# Mutating a minibinder against a bAvd-like domain-containing protein

The target was a bAvd-like domain-containing protein.

Target sequence: MTMSPEGAPRQRGLVLLNKAEKLIIDLAPTIDKVPKHQRYRYAARLEDALWDLVARIIEAVASGQKSKIYRIEEQLRFIHSLLRHGAERKLVRPARVGEAAQQLREIGAMIGAWRKRLQ

Starting binder: VNIEQEDDSGDPPYKRRHKERNRRVLRVLAWLADEEIAEAAAEGDPARVAEARAYRRQAEALARRLFNRVRAS

Computed backbone of the complex, before any changes:
Amino acid sequence: MTMSPEGAPRQRGLVLLNKAEKLIIDLAPTIDKVPKHQRYRYAARLEDALWDLVARIIEAVASGQKSKIYRIEEQLRFIHSLLRHGAERKLVRPARVGEAAQQLREIGAMIGAWRKRLQ
Amino acid sequence: VNIEQEDDSGDPPYKRRHKERNRRVLRVLAWLADEEIAEAAAEGDPARVAEARAYRRQAEALARRLFNRVRAS
Repeated sequence: MTMSPEGAPRQRGLVLLNKAEKLIIDLAPTIDKVPKHQRYRYAARLEDALWDLVARIIEAVASGQKSKIYRIEEQLRFIHSLLRHGAERKLVRPARVGEAAQQLREIGAMIGAWRKRLQ
Repeated sequence: VNIEQEDDSGDPPYKRRHKERNRRVLRVLAWLADEEIAEAAAEGDPARVAEARAYRRQAEALARRLFNRVRAS
């Protein structure tokens, strides 16, 4: 029963999904505050990207395939660049970008460890 | 209550897509749990069965939270 945090495949998936949920929760106030004229472009894209992270995590859990893990890593980079873009446009506070980047790094560390185990 | 049976017919396409993906969260995690339950039961290991059932409950709760957070648009 005592396994490393990343040891059991089903535990890994659950932990990753909880972390993705927390990211969605923490960014929801920022998304909701985006000015109306930019809501259809930036806010919708950020929100869809966060939900697509969830989708990519479950695809990797379902298949166990390394290629699906790479897709998660791509999505993490995309979300981070959307957040930096939002900060450049003054739609996301820089402090919020820093907090979200740390959360993305935590997810990325688990994903990287998982990917290396599939060698 | 059953996210597989929820009626999505009035949802816009993007919301339906995200709800479908979140239903898949439940299906995949439940499948992994059910495989472990069956394996542990076949080996006569009630502690593993109990642990897998607890995991299943946690997975269902998470899947429901994700499903319910899909925003209306």

All structures and binding outcomes here were computed, and none was measured in an experiment.

## Helix 1 and its partners I58, W51 and R10

The first mutant carried V25→L, at a binder valine that rested against target I58. The predicted effect on affinity was strongly detrimental, and the starting design remained the incumbent, the best design so far. The mutant could not be placed reliably on the target. Leucine reaches farther than valine, so the site may have had little room to spare.

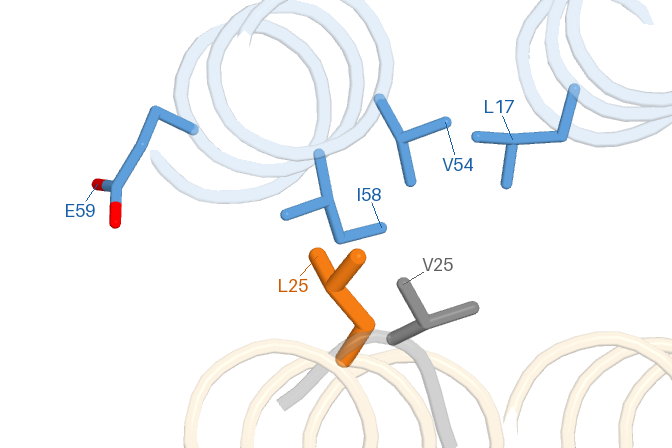
V25→L overlaid on the starting pose, with the old side chain in gray, the new one in orange and target L17, V54, I58 and E59 in blue. Dashes in these pictures mark polar contacts in a single prediction; the text goes by what most predictions agree on, which may be fewer bonds.

H18→K replaced a histidine that lay against target W51. It was evaluated for its effect on binding, and the computed call was highly unfavorable. No dependable bound arrangement emerged. A flexible lysine was probably a poor substitute for a flat ring beside tryptophan.

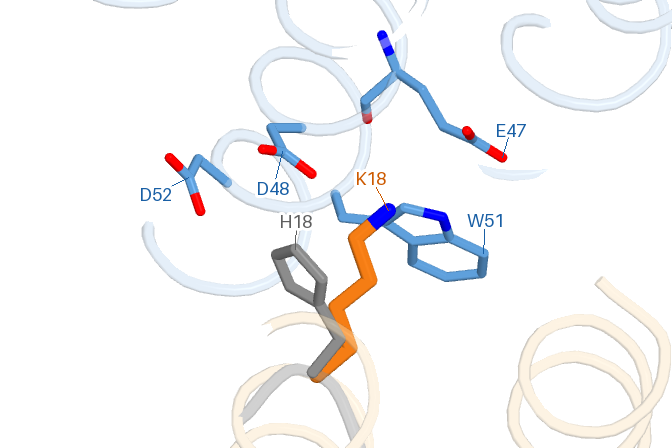
H18→K overlaid on the starting pose, near target E47, D48, W51 and D52.

Binder L29 also touched target I58. Once L29→V was introduced, the predicted interaction weakened sharply. The binder's position became uncertain, perhaps because valine was too short to cover the hydrophobic surface that leucine had reached.

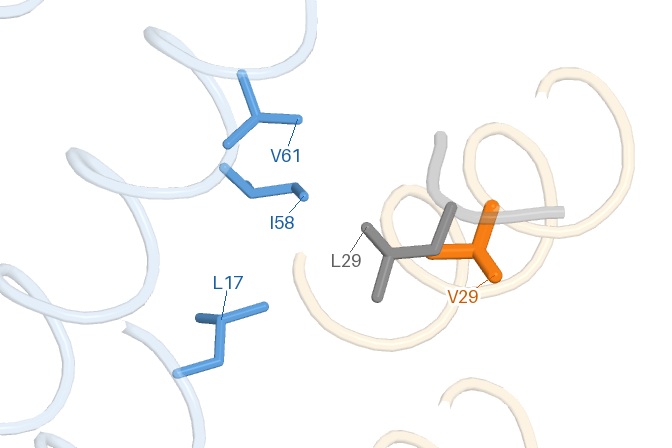
L29→V overlaid on the starting pose, near target L17, I58 and V61.

E36→N altered a glutamate that leaned on target R10 and formed a salt bridge with it. The expected effect on affinity was severely detrimental, and the complex could not be modelled with confidence. Asparagine gave up both length and charge, so the cost could not be assigned to the salt bridge alone.

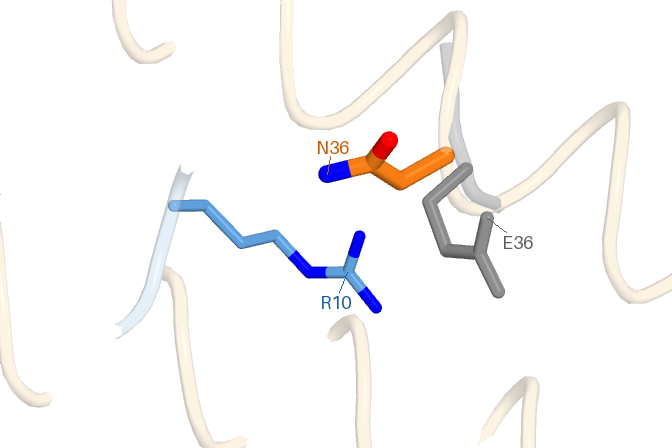
E36→N overlaid on the starting pose, beside target R10.

## Helix 2, from target L14 to I25

Q58→H changed a glutamine that sat against target L14. The predicted call on binding was very unfavorable, leaving the starting design as the incumbent. A rigid ring may have fitted less easily than a flexible amide side chain, but there was no trustworthy structure in which to check this.

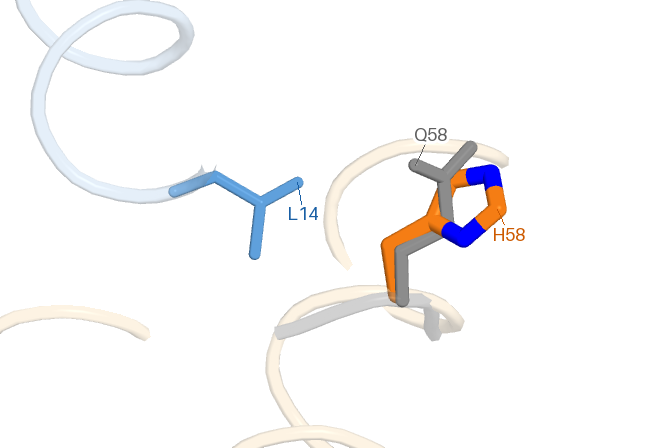
Q58→H overlaid on the starting pose, beside target L14.

Farther along the helix, binder R69 lay across target I25 and W51. With R69→L, the modelled interaction strengthened, and this mutant became the incumbent. Leucine kept the same partners, plausibly covering them without bringing a charge to a nonpolar patch. The gain came even though binder E36 lost its salt bridge to target R10 and binder R48 lost touch with target M1.

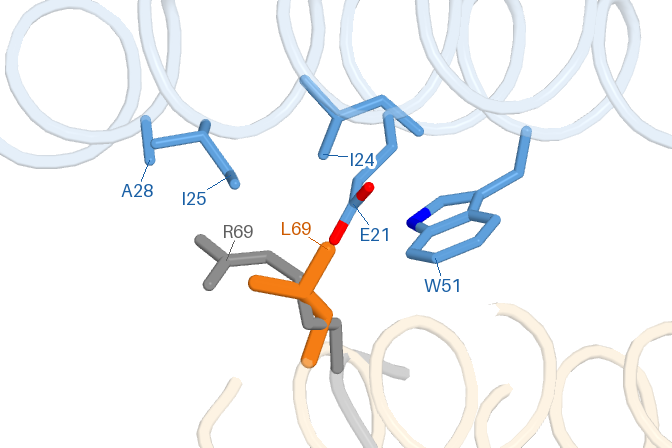
R69→L with target E21, I24, I25, A28 and W51.

L69→F then enlarged that leucine on target I25 and W51. The predicted effect on affinity was detrimental, so leucine stayed. Phenylalanine kept target W51 but traded I25 for I24 and A28, while binder Y55 picked up target Q11. The ring may have been too bulky to settle where leucine had.

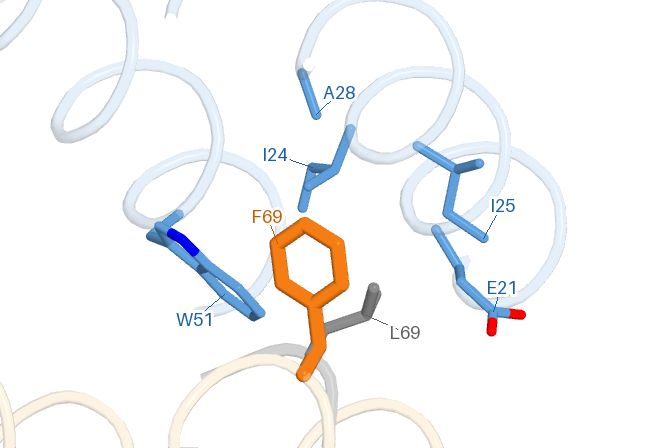
L69→F with target E21, I24, I25, A28 and W51.

## The center, beside target V54 and A55

In the incumbent, binder R21 lay over target W51, V54 and A55 and hydrogen-bonded to the backbone of W51. R21→I was assessed for binding, and the computed call was strongly favorable. The new incumbent thus carried R21→I + R69→L.

Isoleucine gave up the hydrogen bond but retained the nonpolar contacts, which probably suited a compact hydrocarbon better than a long, charged side chain. Nearby, binder R17 gained salt bridges to target D48 and D52, and binder H18 settled against target D48. Part of the benefit may therefore have come through the neighbors.

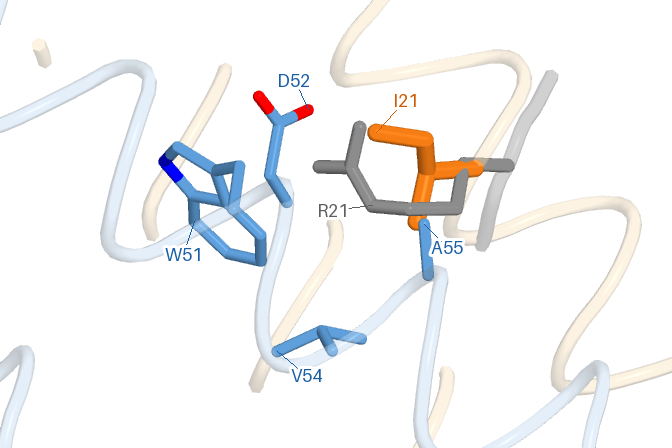
R21→I with target W51, D52, V54 and A55.

## The rim of the interface

Binder A59, on helix 2, only grazed target L14. Once A59→Y was in place, the predicted interaction weakened, and the mutation was dropped. Tyrosine contacted target R10 and L14 and hydrogen-bonded to the R10 backbone, but binder Y55 lost its own bond to that backbone. The new ring apparently competed with an existing one for the same site.

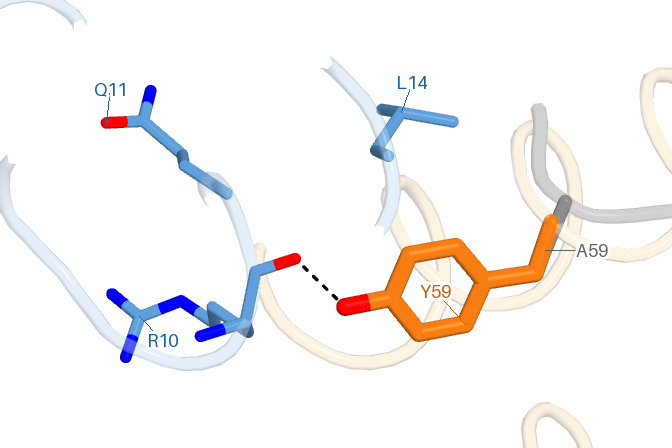
A59→Y with target R10, Q11 and L14.

Y14→R replaced a helix 1 tyrosine that made only glancing contact with target D48. Essentially no effect on affinity was expected, and the incumbent stood. Arginine reached target A44 and formed salt bridges with target E47 and D48, while binder H18 lost contact with target D48 and binder L62 with target N18. Those losses may have offset the gains, and salt bridges exposed to water often add little.

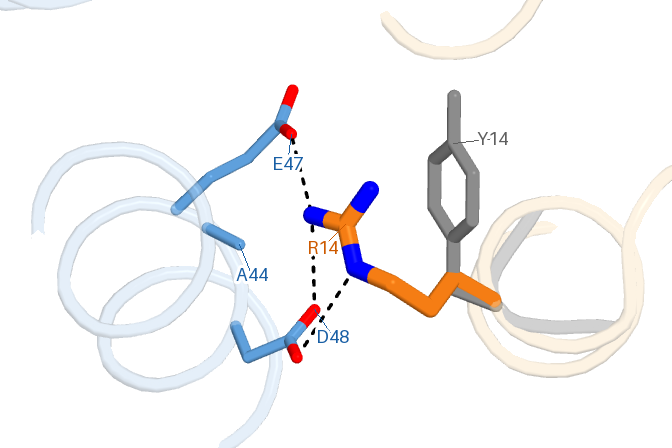
Y14→R with target A44, E47 and D48.

L69→R restored the original arginine where leucine by now touched target I24, I25 and W51. The predicted call on binding was neutral, and leucine was retained. Arginine still covered target I25 and W51, though binder L62 drew away from target N18 and binder R65 no longer nestled against target E21. Leucine's earlier advantage seemed to depend on context, perhaps mattering less once binder I21 was present.

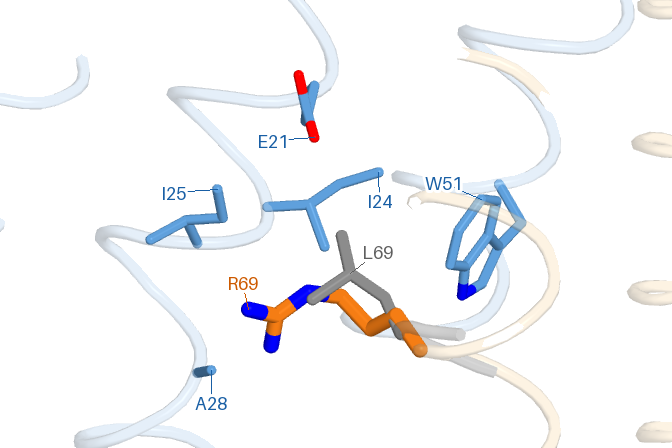
L69→R with target E21, I24, I25, A28 and W51.

Binder W31, on helix 1, had no lasting contact with the target. After W31→R, the modelled interaction persisted almost unaltered, and the mutation was not kept. Arginine found no stable partner either, suggesting that this position lay outside the binding surface.

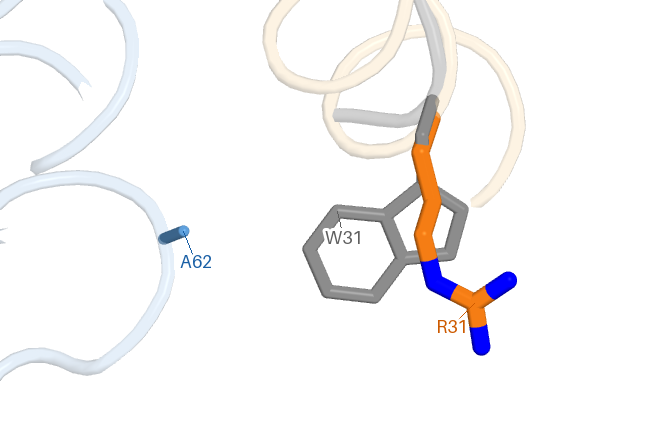
W31→R with target A62.

E36→Y changed a glutamate that still leaned on target R10, now without a salt bridge. No appreciable effect on affinity was predicted, so glutamate stayed. Tyrosine kept that contact, binder L29 reached target L14, and binder E39 formed a salt bridge with target R10. In exchange, binder Y55 lost its backbone hydrogen bond, and binder Q58 and L62 parted from target L14 and E21, respectively. Set beside the asparagine mutant, this suggested that reach mattered more than charge, although the two were tested in different backgrounds.

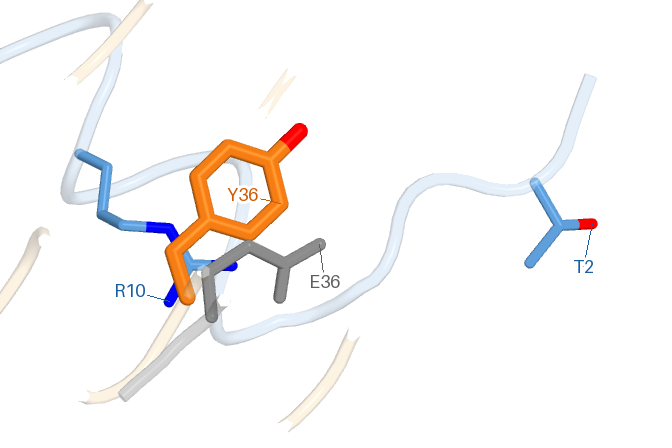
E36→Y with target T2 and R10.

R24→H removed an arginine that formed a salt bridge with target E59. On evaluation, the computed call for binding was neutral, and the incumbent was unchanged. Histidine rested on target I58 instead, while binder L62 lost contact with target E21. The new packing may have roughly made up for the lost charge pair.

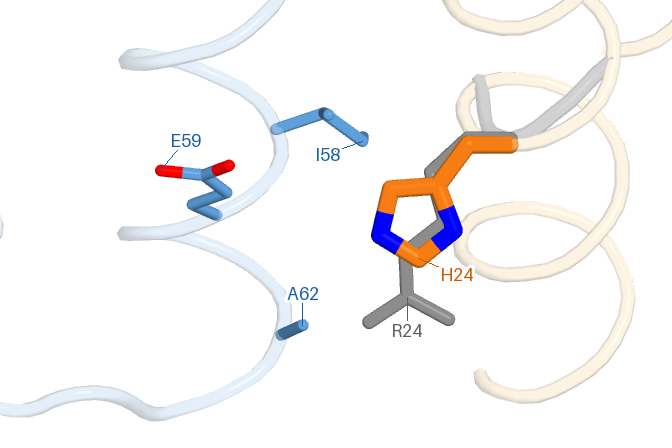
R24→H with target I58, E59 and A62.

Binder R17 formed salt bridges with target D48 and D52. With R17→K, the predicted interaction held at about the same strength, and arginine was kept. Lysine paired with the same aspartates, although binder H18 slipped off target D48. A positive charge on a long side chain seemed sufficient here.

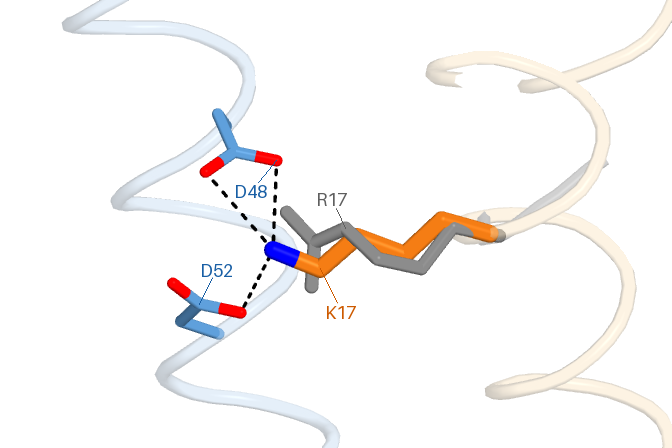
R17→K with target D48 and D52.

## The hydrophobic face around target W51, L17 and I58

N22→V replaced a helix 1 asparagine that sat against target W51. The predicted effect on affinity was beneficial, and the incumbent became R21→I + N22→V + R69→L. Valine touched the same tryptophan and binder L62 lost contact with target N18, so the contacts alone did not explain the gain. A nonpolar side chain was probably cheaper to bury against the ring than an amide, which must give up hydrogen bonds to water.

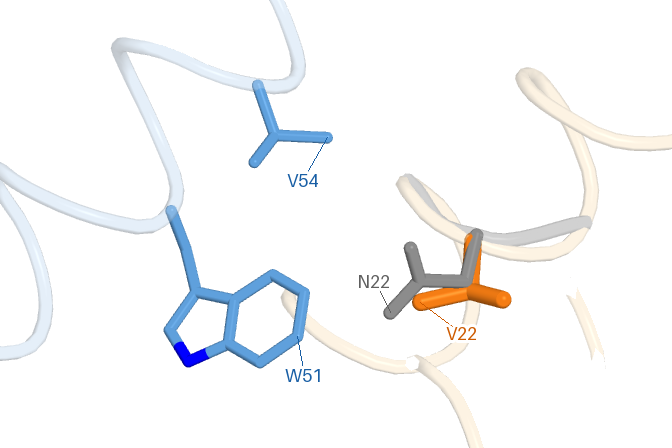
N22→V with target W51 and V54.

Binder L29 now spanned target L17 and I58. Once L29→W was introduced, the modelled interaction weakened, and leucine remained. Tryptophan lay on target L14 and L17 but left I58, and binder Y55 lost its hydrogen bond to the target R10 backbone. New contacts from binder R24, V25 and E36 did not compensate. With both valine and tryptophan faring poorly, the site appeared to prefer leucine's intermediate size.

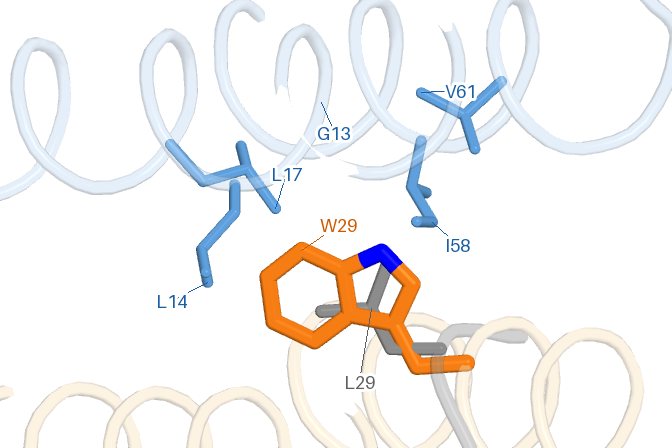
L29→W with target G13, L14, L17, I58 and V61.

V25→Y put an aromatic ring in place of the valine on target I58. The expected effect on affinity was strongly detrimental, and the mutant was set aside. Tyrosine touched target L17 and I58, but binder L29 lost its hold on I58, and binder R24 traded its salt bridge with target E59 for contact with I58. Gains at binder H18 and E36 did not rescue it. As with leucine at this position, the extra bulk probably crowded a snug site.

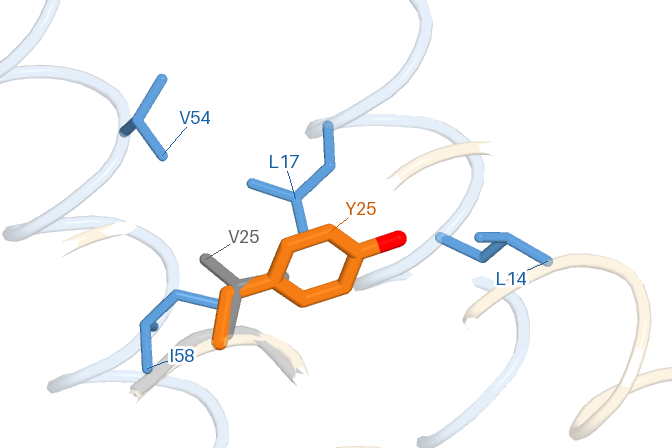
V25→Y with target L14, L17, V54 and I58.

## The polar patch at target N18 and E21

R65→P replaced a helix 2 arginine that hydrogen-bonded to target N18 and lay along target E21, forming a salt bridge with it. The predicted call on binding was highly unfavorable, and arginine stayed. Proline scarcely reached target E21, and the binder shifted on the target. Binder V25 and E36 gained contacts, but binder R17 lost its salt bridge to target D48 and binder H18 its packing there. Besides removing the polar interactions, proline probably distorted the helix, since it cannot donate a backbone hydrogen bond.

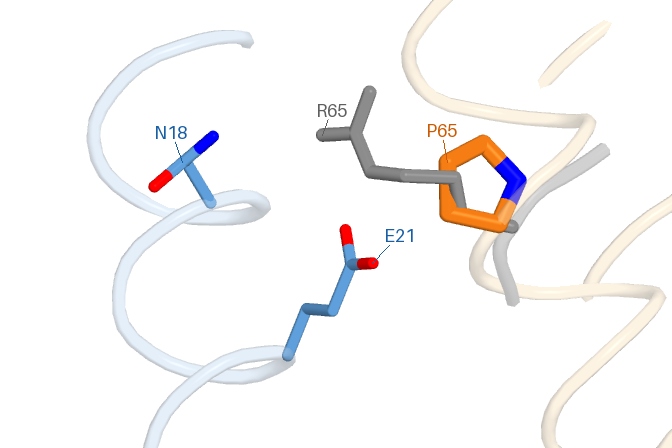
R65→P with target N18 and E21.

## The interface as a whole

The best design of the series carried R21→I + N22→V + R69→L. It ranked far above the start in predicted binding, and its interface was modelled with confidence.

Final binder: VNIEQEDDSGDPPYKRRHKEIVRRVLRVLAWLADEEIAEAAAEGDPARVAEARAYRRQAEALARRLFNLVRAS

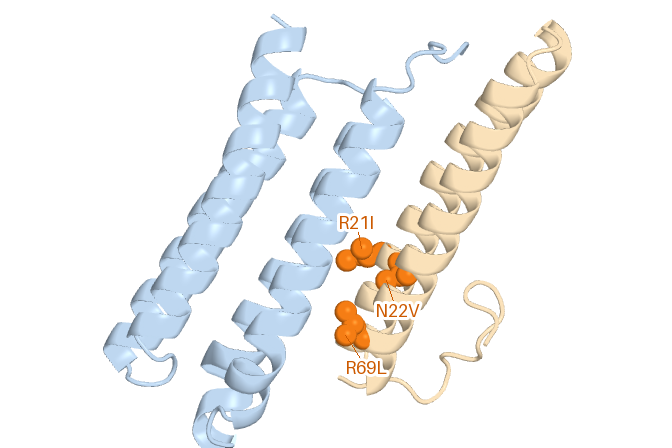
The final complex, with the target in pale blue, the binder in pale orange and the side chains changed by R21→I + N22→V + R69→L as orange spheres.

The predictions favored a binder that covered the target's hydrophobic face with closely sized nonpolar side chains. Around target W51, that meant isoleucine at binder position 21, the largest gain, valine at 22 and, in at least one background, leucine at 69. Binder L66 and V70 completed this cluster but were never varied. Against target I58, the preference was for a small valine at binder position 25 and a medium-sized leucine at 29.

Around that core, the predictions favored keeping binder H18 against target W51 and D48, binder Q58 on target L14, and binder R65 on target N18 and E21. Binder position 17 accepted either arginine or lysine opposite target D48 and D52, while position 36 seemed to need enough length to reach target R10. Binder Y55 bonded to the backbone of that arginine, and no mutant that lost this bond improved. Binder positions 14, 24 and 31 tolerated the substitutions tried.

The changes to avoid, by these predictions, were added bulk at binder positions 25, 29, 59 and 69, shortening at 29 or 36, lysine at 18, histidine at 58 and proline at 65. Extra contacts often came at a neighbor's expense, whereas each predicted gain came from making a polar or charged residue aliphatic where it already lay on nonpolar target surface.